# Tuning a nanobody against a Paenibacillus peptidase S24-like protein

The target was a peptidase S24-like protein from Paenibacillus, possibly a single domain of it. Its site combines strands bearing aromatic and aliphatic side chains with loops that mix acidic and hydrophobic residues.

Target sequence: MGKFFYRVNDDGMSGDYIHDGDLVLISETQYVSPNEISAIASDLDISRILLRRVTTDGSVYILVPSNPEYELESREEILVVGKVIKKVI

Starting nanobody: QVQLVESGGGLVQAGGSLRLSCGASGTIVSNYIMGWYRQASGKQRELVASILLQGTTNYADSVKGRFTISRDNAKNTVYLQMNSLKPEDTAVYYCKALRYGLISDEEYWGQGTQVTVSS

Predicted complex (target, then binder):
Amino acid sequence: MGKFFYRVNDDGMSGDYIHDGDLVLISETQYVSPNEISAIASDLDISRILLRRVTTDGSVYILVPSNPEYELESREEILVVGKVIKKVI
Amino acid sequence: QVQLVESGGGLVQAGGSLRLSCGASGTIVSNYIMGWYRQASGKQRELVASILLQGTTNYADSVKGRFTISRDNAKNTVYLQMNSLKPEDTAVYYCKALRYGLISDEEYWGQGTQVTVSS
């Protein structure tokens, strides 16, 4: 089915009511959309996923948290494994 | 018990090809996100290629266009076809199976297979 549960491991999307320890449902995709919360894998390991919105300035990807205590990150490359489609618990 | 066994490693001249195999027992590879990783001496283990549940593939930039990950469900095996090999591809290559769960994740690693590319 191309969907999987993921246990969130930070508070970066707490502005969207997604907190560390919450369970989300992720739909597999390699694409980003500005209104969606993307699941970004580490280039070192696909088991380490970060949930962020993603935008670009034309040269780099900008990973945007909804928690103001988290900083924006910029990256030249990202590995997108999916998008959040709902919070489960 | 789930076991992953890599094979197909060896010594090859630069420009050559190898095909790595990751055979699974105790599970079905199509139920897992599968990945190939490598670790060169003195470096961190890095993701080389992955294949998702729907068959979407991803590659490290350093291997794009040269390596291909594939899955053969009938043989319960995942492959890494490595073409145009370079000395920089020298590493121990590991297969990984990952499935996210409601309570805990499932993660299995193979023992690794050495690939050595001579100049």

All structures and binding effects here were computed, not measured. Numbering is sequential along each chain, with no antibody scheme. Mutations always belong to the nanobody, and each design was built on the best so far, the incumbent.

## 1. L52->G and Y100->F

In CDR2, L52 touched target E28. In CDR3, Y100 lay against target F4, Y6 and I49 and hydrogen-bonded to the I46 backbone. Following these mutations, predicted binding was reduced. No reliable pose emerged to explain why, and the starting design stayed.

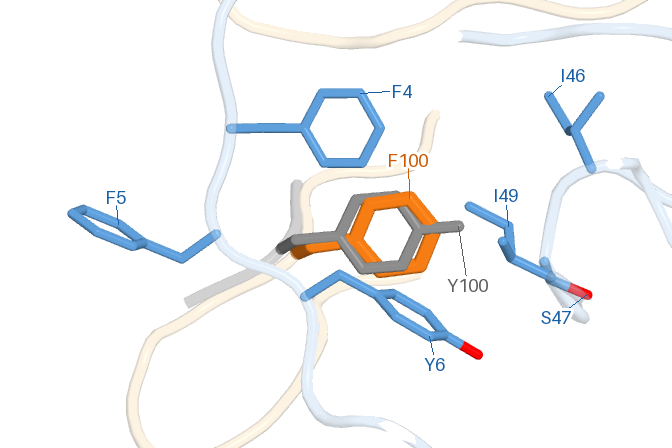
Y100->F, with the old side chain gray, the new one orange, and target residues including F4, Y6 and I49 blue. These views use one predicted model apiece and draw its polar contacts as dashes; the text follows the consensus of the predictions, so the two can differ.

## 2. Y100->H and L102->I

Near Y100 and its aromatic partners, L102 touched target F5 and made a backbone hydrogen bond to target R7. For this variant, predicted affinity fell relative to the incumbent. Its placement was uncertain, but the more polar histidine may suit that hydrophobic patch poorly.

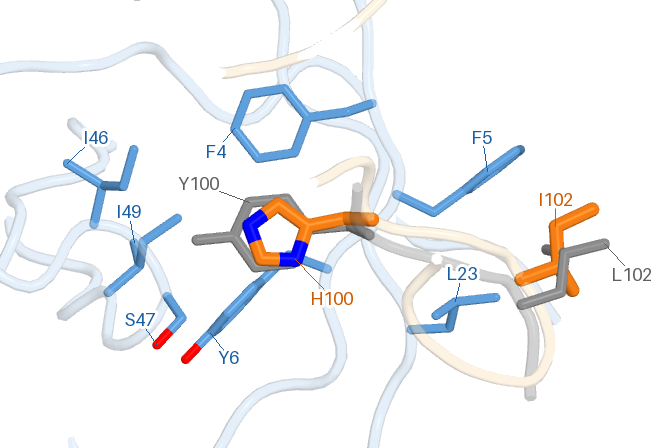
Y100->H and L102->I beside target F4, F5, Y6 and I49.

## 3. Q54->S and G101->M

Q54 in CDR2 touched target G2 and made a backbone hydrogen bond to target E28, while G101 in CDR3 had no steady partner. The mutated complex was expected to form less readily. No dependable structure resulted, though replacing a flexible glycine may have strained CDR3.

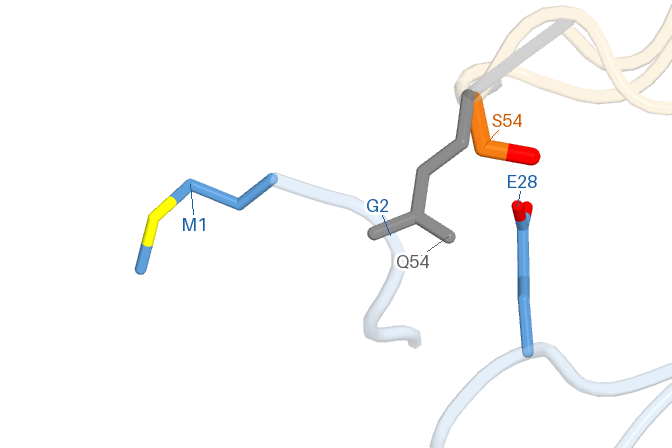
Q54->S, overlaid on the earlier pose, near target M1, G2 and E28.

## 4. L52->I and L98->A

L52 rested on target E28, and CDR3's L98 on target I46 and S47. With these mutations, binding was predicted to be poorer. The new contacts were unresolved, but alanine may be too short to cover target I46.

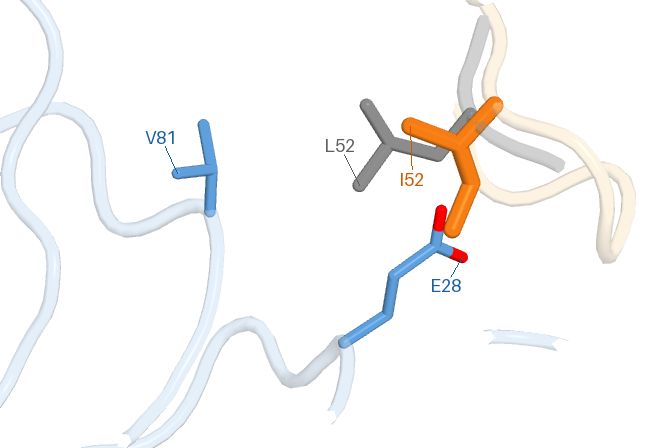
L52->I, overlaid on the earlier pose, near target E28 and V81.

## 5. L52->W and Y100->L

This design enlarged the side chain beside target E28 and removed the ring facing target F4, Y6 and I49. Modelled binding was worse than the incumbent's. With no trustworthy pose, crowding at 52 and lost aromatic packing at 100 both remained possible causes.

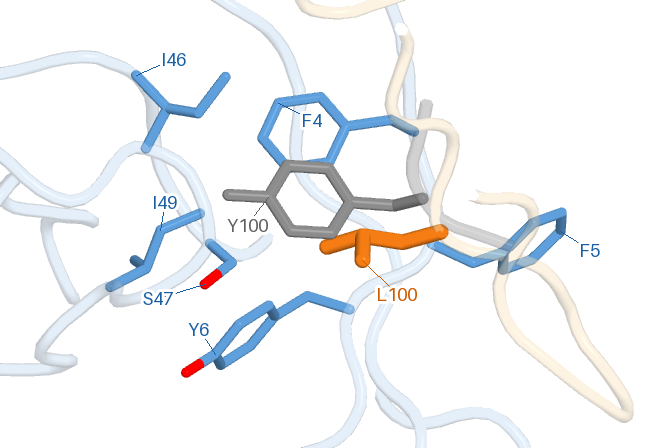
Y100->L among target F4, Y6, I46 and I49.

## 6. L53->W and Q54->W

Both CDR2 residues made backbone hydrogen bonds to target E28. L53 also leaned on that glutamate, and Q54 on target G2. The double tryptophan variant was predicted to be better able to bind, and became the incumbent.

The pose shifted, with W53 meeting target E28 and V81, and W54 covering target M1, T29, Q30 and V81. Among other adjustments, binder L52 moved from target E28 to L79, and binder L47 from target I46 to L44. The broad rings probably buried enough surface to outweigh the lost hydrogen bonds.

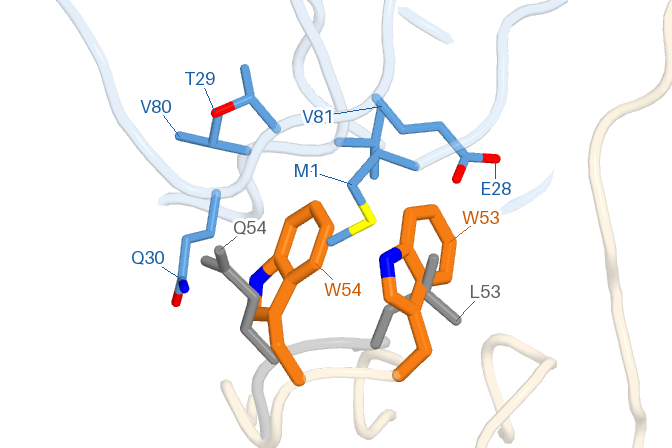
L53->W and Q54->W near target E28, T29, Q30 and V81, with the old binder overlaid on the new pose.

## 7. L98->Q and G101->I

L98 sat against target I46 and S47, while G101 only grazed target F4 and F5. Following the mutations, predicted binding was sharply reduced, and no pose could be trusted. A polar amide beside target I46, or a bulky residue in glycine's place, may have disrupted CDR3.

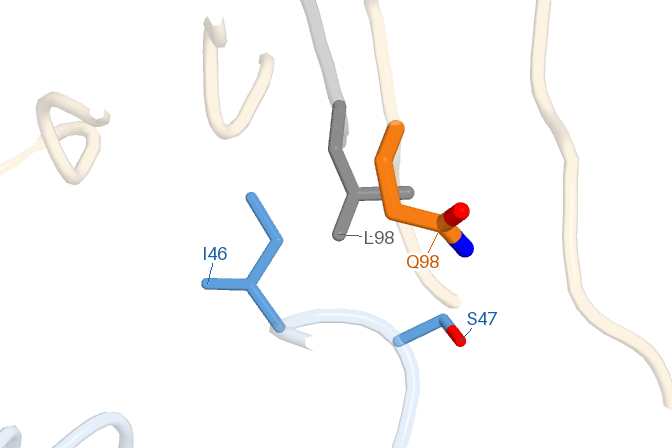
L98->Q beside target I46 and S47.

## 8. L52->G and N58->L

Both CDR2 residues contacted target L79. For this variant, predicted affinity rose greatly, making it the incumbent.

G52 hardly reached target L79, but L58 spread across target D43, E77, I78 and L79. Binder L47 gained contact with target D45 and I46, and binder K96 with I46. Leucine plausibly suited the two aliphatic loop residues better than asparagine, while glycine may have allowed a closer fit. L52->G had also appeared in the unsuccessful design 1, so it was no guarantee of improvement.

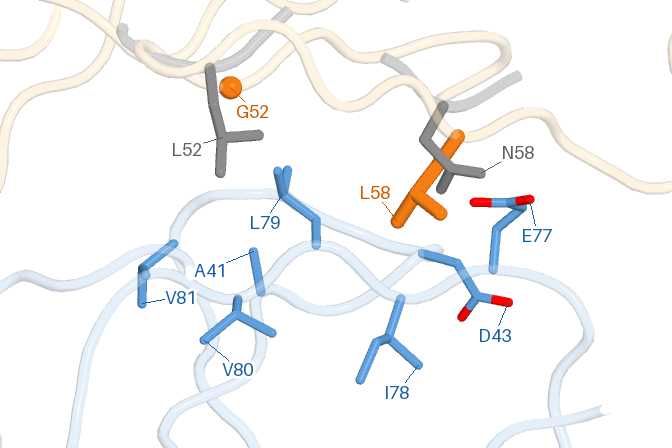
N58->L and L52->G near target D43, E77, I78 and L79.

## 9. T56->L and T57->S

In CDR2, T56 lay on target L79 and T57 brushed target E77. With both replaced, the complex was expected to form less readily. L56 still touched target L79, and S57 had no steady partner. These small contact changes do not explain the decline.

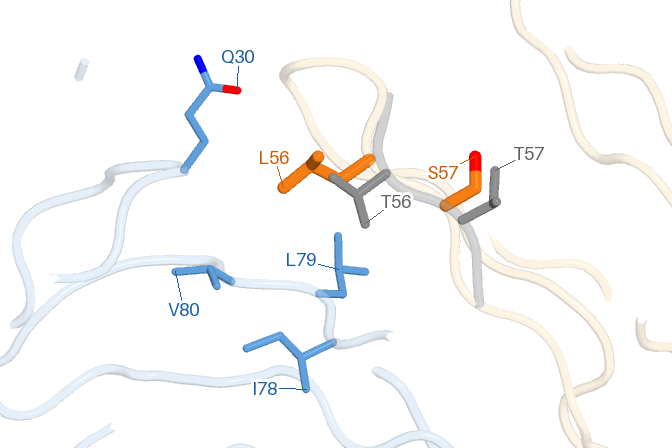
T56->L and T57->S near target Q30, I78 and L79.

## 10. L98->V and Y100->F

L98 touched target I46 and S47. Y100 contacted target F4, I49 and V81 and hydrogen-bonded to the I46 backbone. With these mutations, binding was predicted to be better, and both were carried forward.

V98 kept leucine's partners. F100 gave up the hydrogen bond and settled against target F4, Y6, S47 and I49, while binder Y37 gained packing against target I46. A snugger nonpolar fit may have repaid the lost bond, though neither mutation was tested alone.

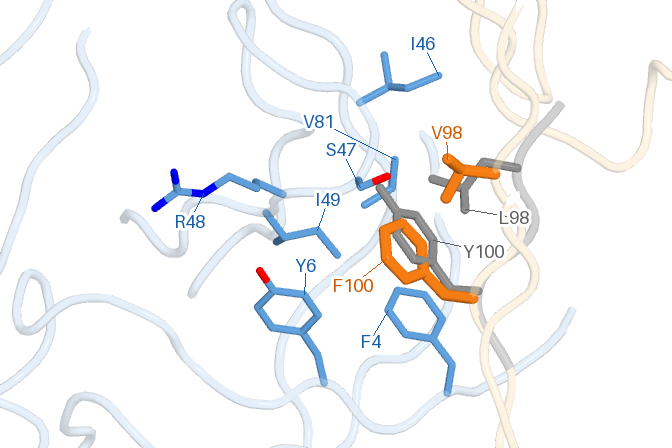
Y100->F and L98->V among target F4, Y6, I46, S47 and I49.

## 11. S50->L and L102->M

S50 in CDR2 skimmed target I46 and L79, and L102 lay along target K3, F4 and F5. Computed binding after these mutations was far worse than the incumbent's.

L50 pressed on target L79 and M102 added target L25. However, the binder's Y37 lost its hydrogen bond to target D45 and its packing against I46, and binder L47 also left D45. Extra bulk may have pried the framework away from that loop.

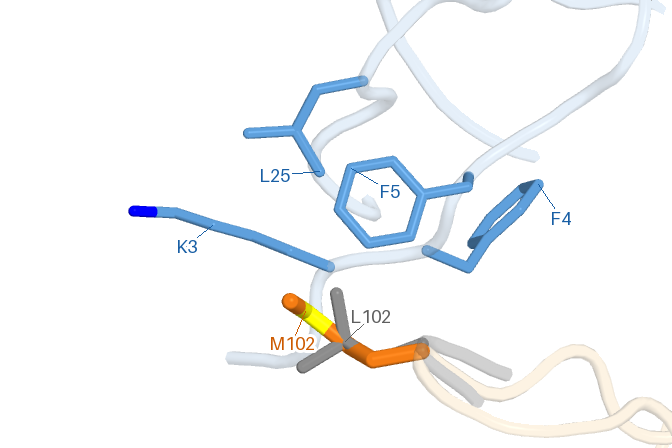
L102->M beside target K3, F4, F5 and L25.

## 12. L58->D and K96->Q

L58 covered target E77, I78 and L79. K96 in CDR3 formed a salt bridge with target D45, touched I46 and hydrogen-bonded to S47. The variant was predicted to be much less able to bind. Its pose was unresolved, but adding a negative charge and removing a positive one probably both sat badly with these acidic loops.

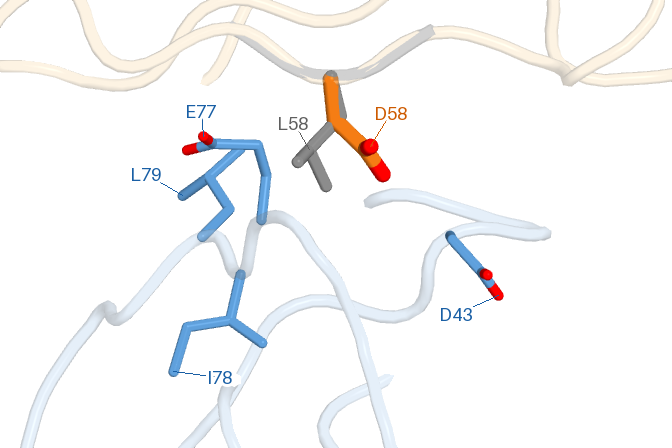
L58->D, overlaid on the earlier pose, near target D43, E77, I78 and L79.

## 13. M34->V and K96->N

M34 in CDR1 made only glancing contact with target I46, while K96 paired with target D45. Following the mutations, predicted binding was greatly reduced, with no reliable pose. Short, neutral asparagine cannot form the salt bridge, a likely cause, although valine may also have disturbed the nanobody's core.

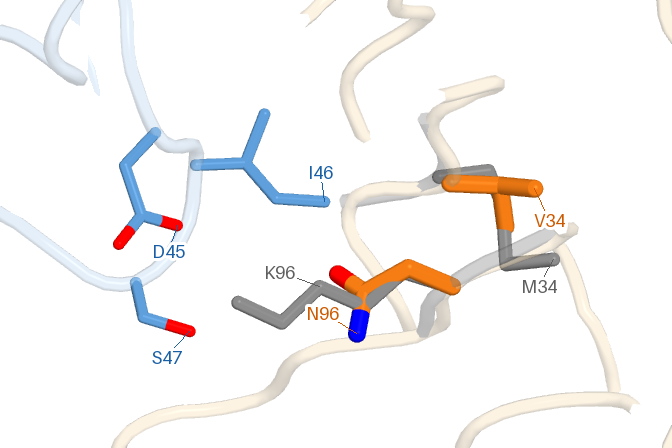
K96->N and M34->V, overlaid on the earlier pose, near target D45, I46 and S47.

## 14. I33->T and S50->N

I33 in CDR1 rested against target I46, and S50 lightly touched target I46 and L79. For this variant, predicted affinity fell steeply. The geometry was uncertain, but a more polar setting for target I46 would plausibly be unfavorable.

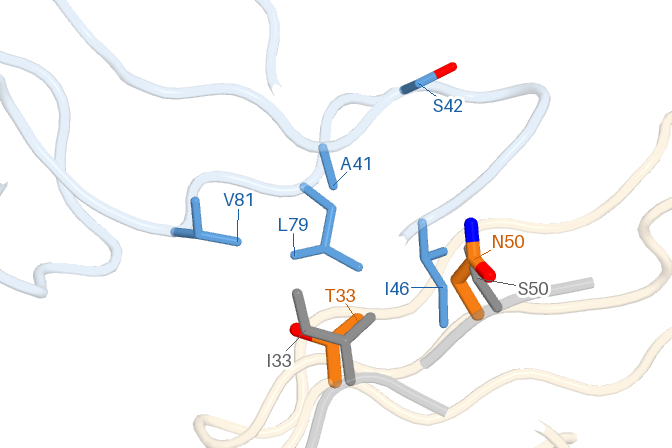
I33->T and S50->N near target I46, L79 and V81.

## 15. L58->H and F100->L

L58 lay across target E77 to L79, and F100 against target F4, Y6, S47 and I49. The mutated complex was expected to form far less readily. No clear pose emerged, but the changes may have weakened two hydrophobic patches at once.

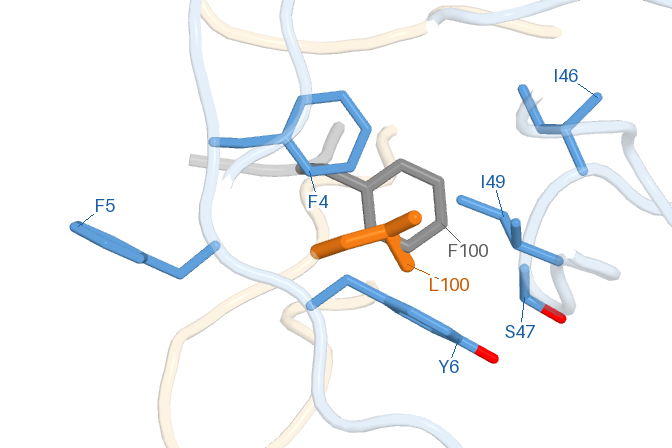
F100->L among target F4, Y6, S47 and I49.

## 16. G101->P and L102->I

G101 grazed target F4 and F5, while L102 contacted both and target K3. With these mutations, binding was predicted to be much poorer. P101 only brushed target F5, I102 kept F5 alone, and binder L47 lost target D45. Rigid proline and beta-branched isoleucine may have kept CDR3 from following the target strand.

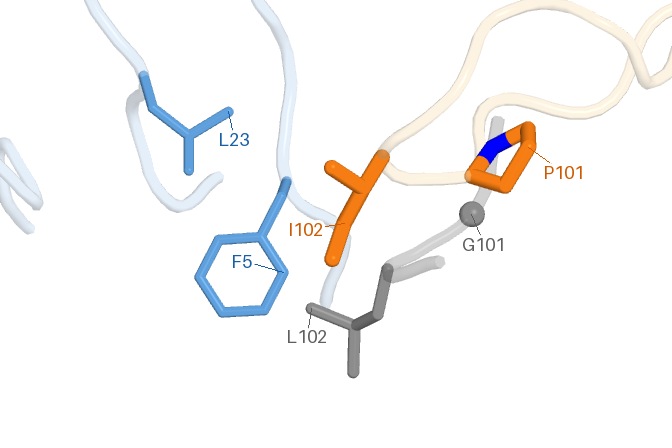
G101->P and L102->I near target F5 and L23, with the old binder overlaid on the new pose.

## 17. L58->H and F100->Y

L58 faced target E77, I78 and L79, and F100 met target F4, Y6, S47 and I49. Modelled binding after the mutations was far worse than the incumbent's.

H58 touched only target D43 and E77. Y100 regained its hydrogen bond to the target I46 backbone and traded Y6 for V81, while binder L47 lost target D45. Since tyrosine had served in earlier incumbents, lost hydrophobic packing at 58 seems the likelier cause.

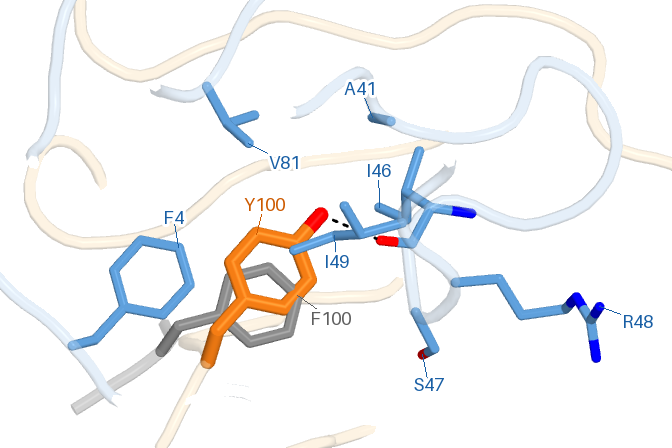
F100->Y among target F4, I46, S47, I49 and V81.

## The best design and what the target favors

Design 10 was the overall best, carrying L52->G, L53->W, Q54->W, N58->L, L98->V and Y100->F. It was predicted to bind far better than the start, with a confidently modelled interface.

Final sequence: QVQLVESGGGLVQAGGSLRLSCGASGTIVSNYIMGWYRQASGKQRELVASIGWWGTTLYADSVKGRFTISRDNAKNTVYLQMNSLKPEDTAVYYCKAVRFGLISDEEYWGQGTQVTVSS

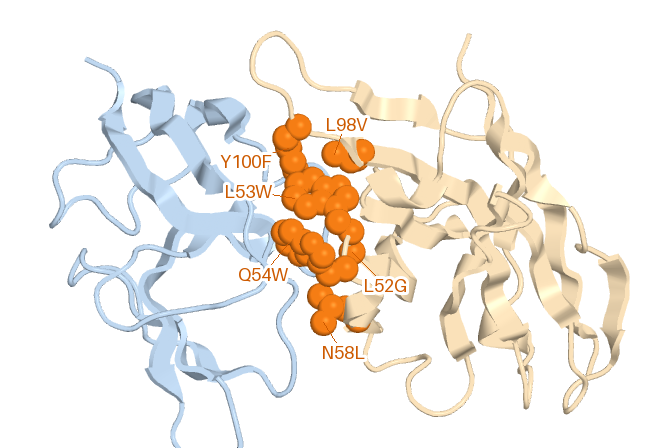
The final complex, with the target pale blue, the binder pale orange and the mutated side chains as orange spheres.

The predictions favor hydrophobic coverage of several patches: tryptophans at binder positions 53 and 54 over target E28 to Q30 and V81, leucine at 58 on target I78 and L79, and phenylalanine at 100 with leucine at 102 along target K3 to Y6. They also favor a firm hold on the target's D45 to S47 loop. There, binder I33, L47 and V98 surround target I46, while binder Y37 and K96 offer target D45 a hydrogen bond and a positive charge.

Because mutations came in pairs, individual preferences remain inferences. In this pose, the predictions favor keeping binder positions 50, 52 and 101 small, and avoiding polar residues at 33, 58 and 98, a neutral residue at 96, or leucine or histidine at 100. Extra contacts elsewhere are not expected to help if they loosen the hold on target D45 and I46.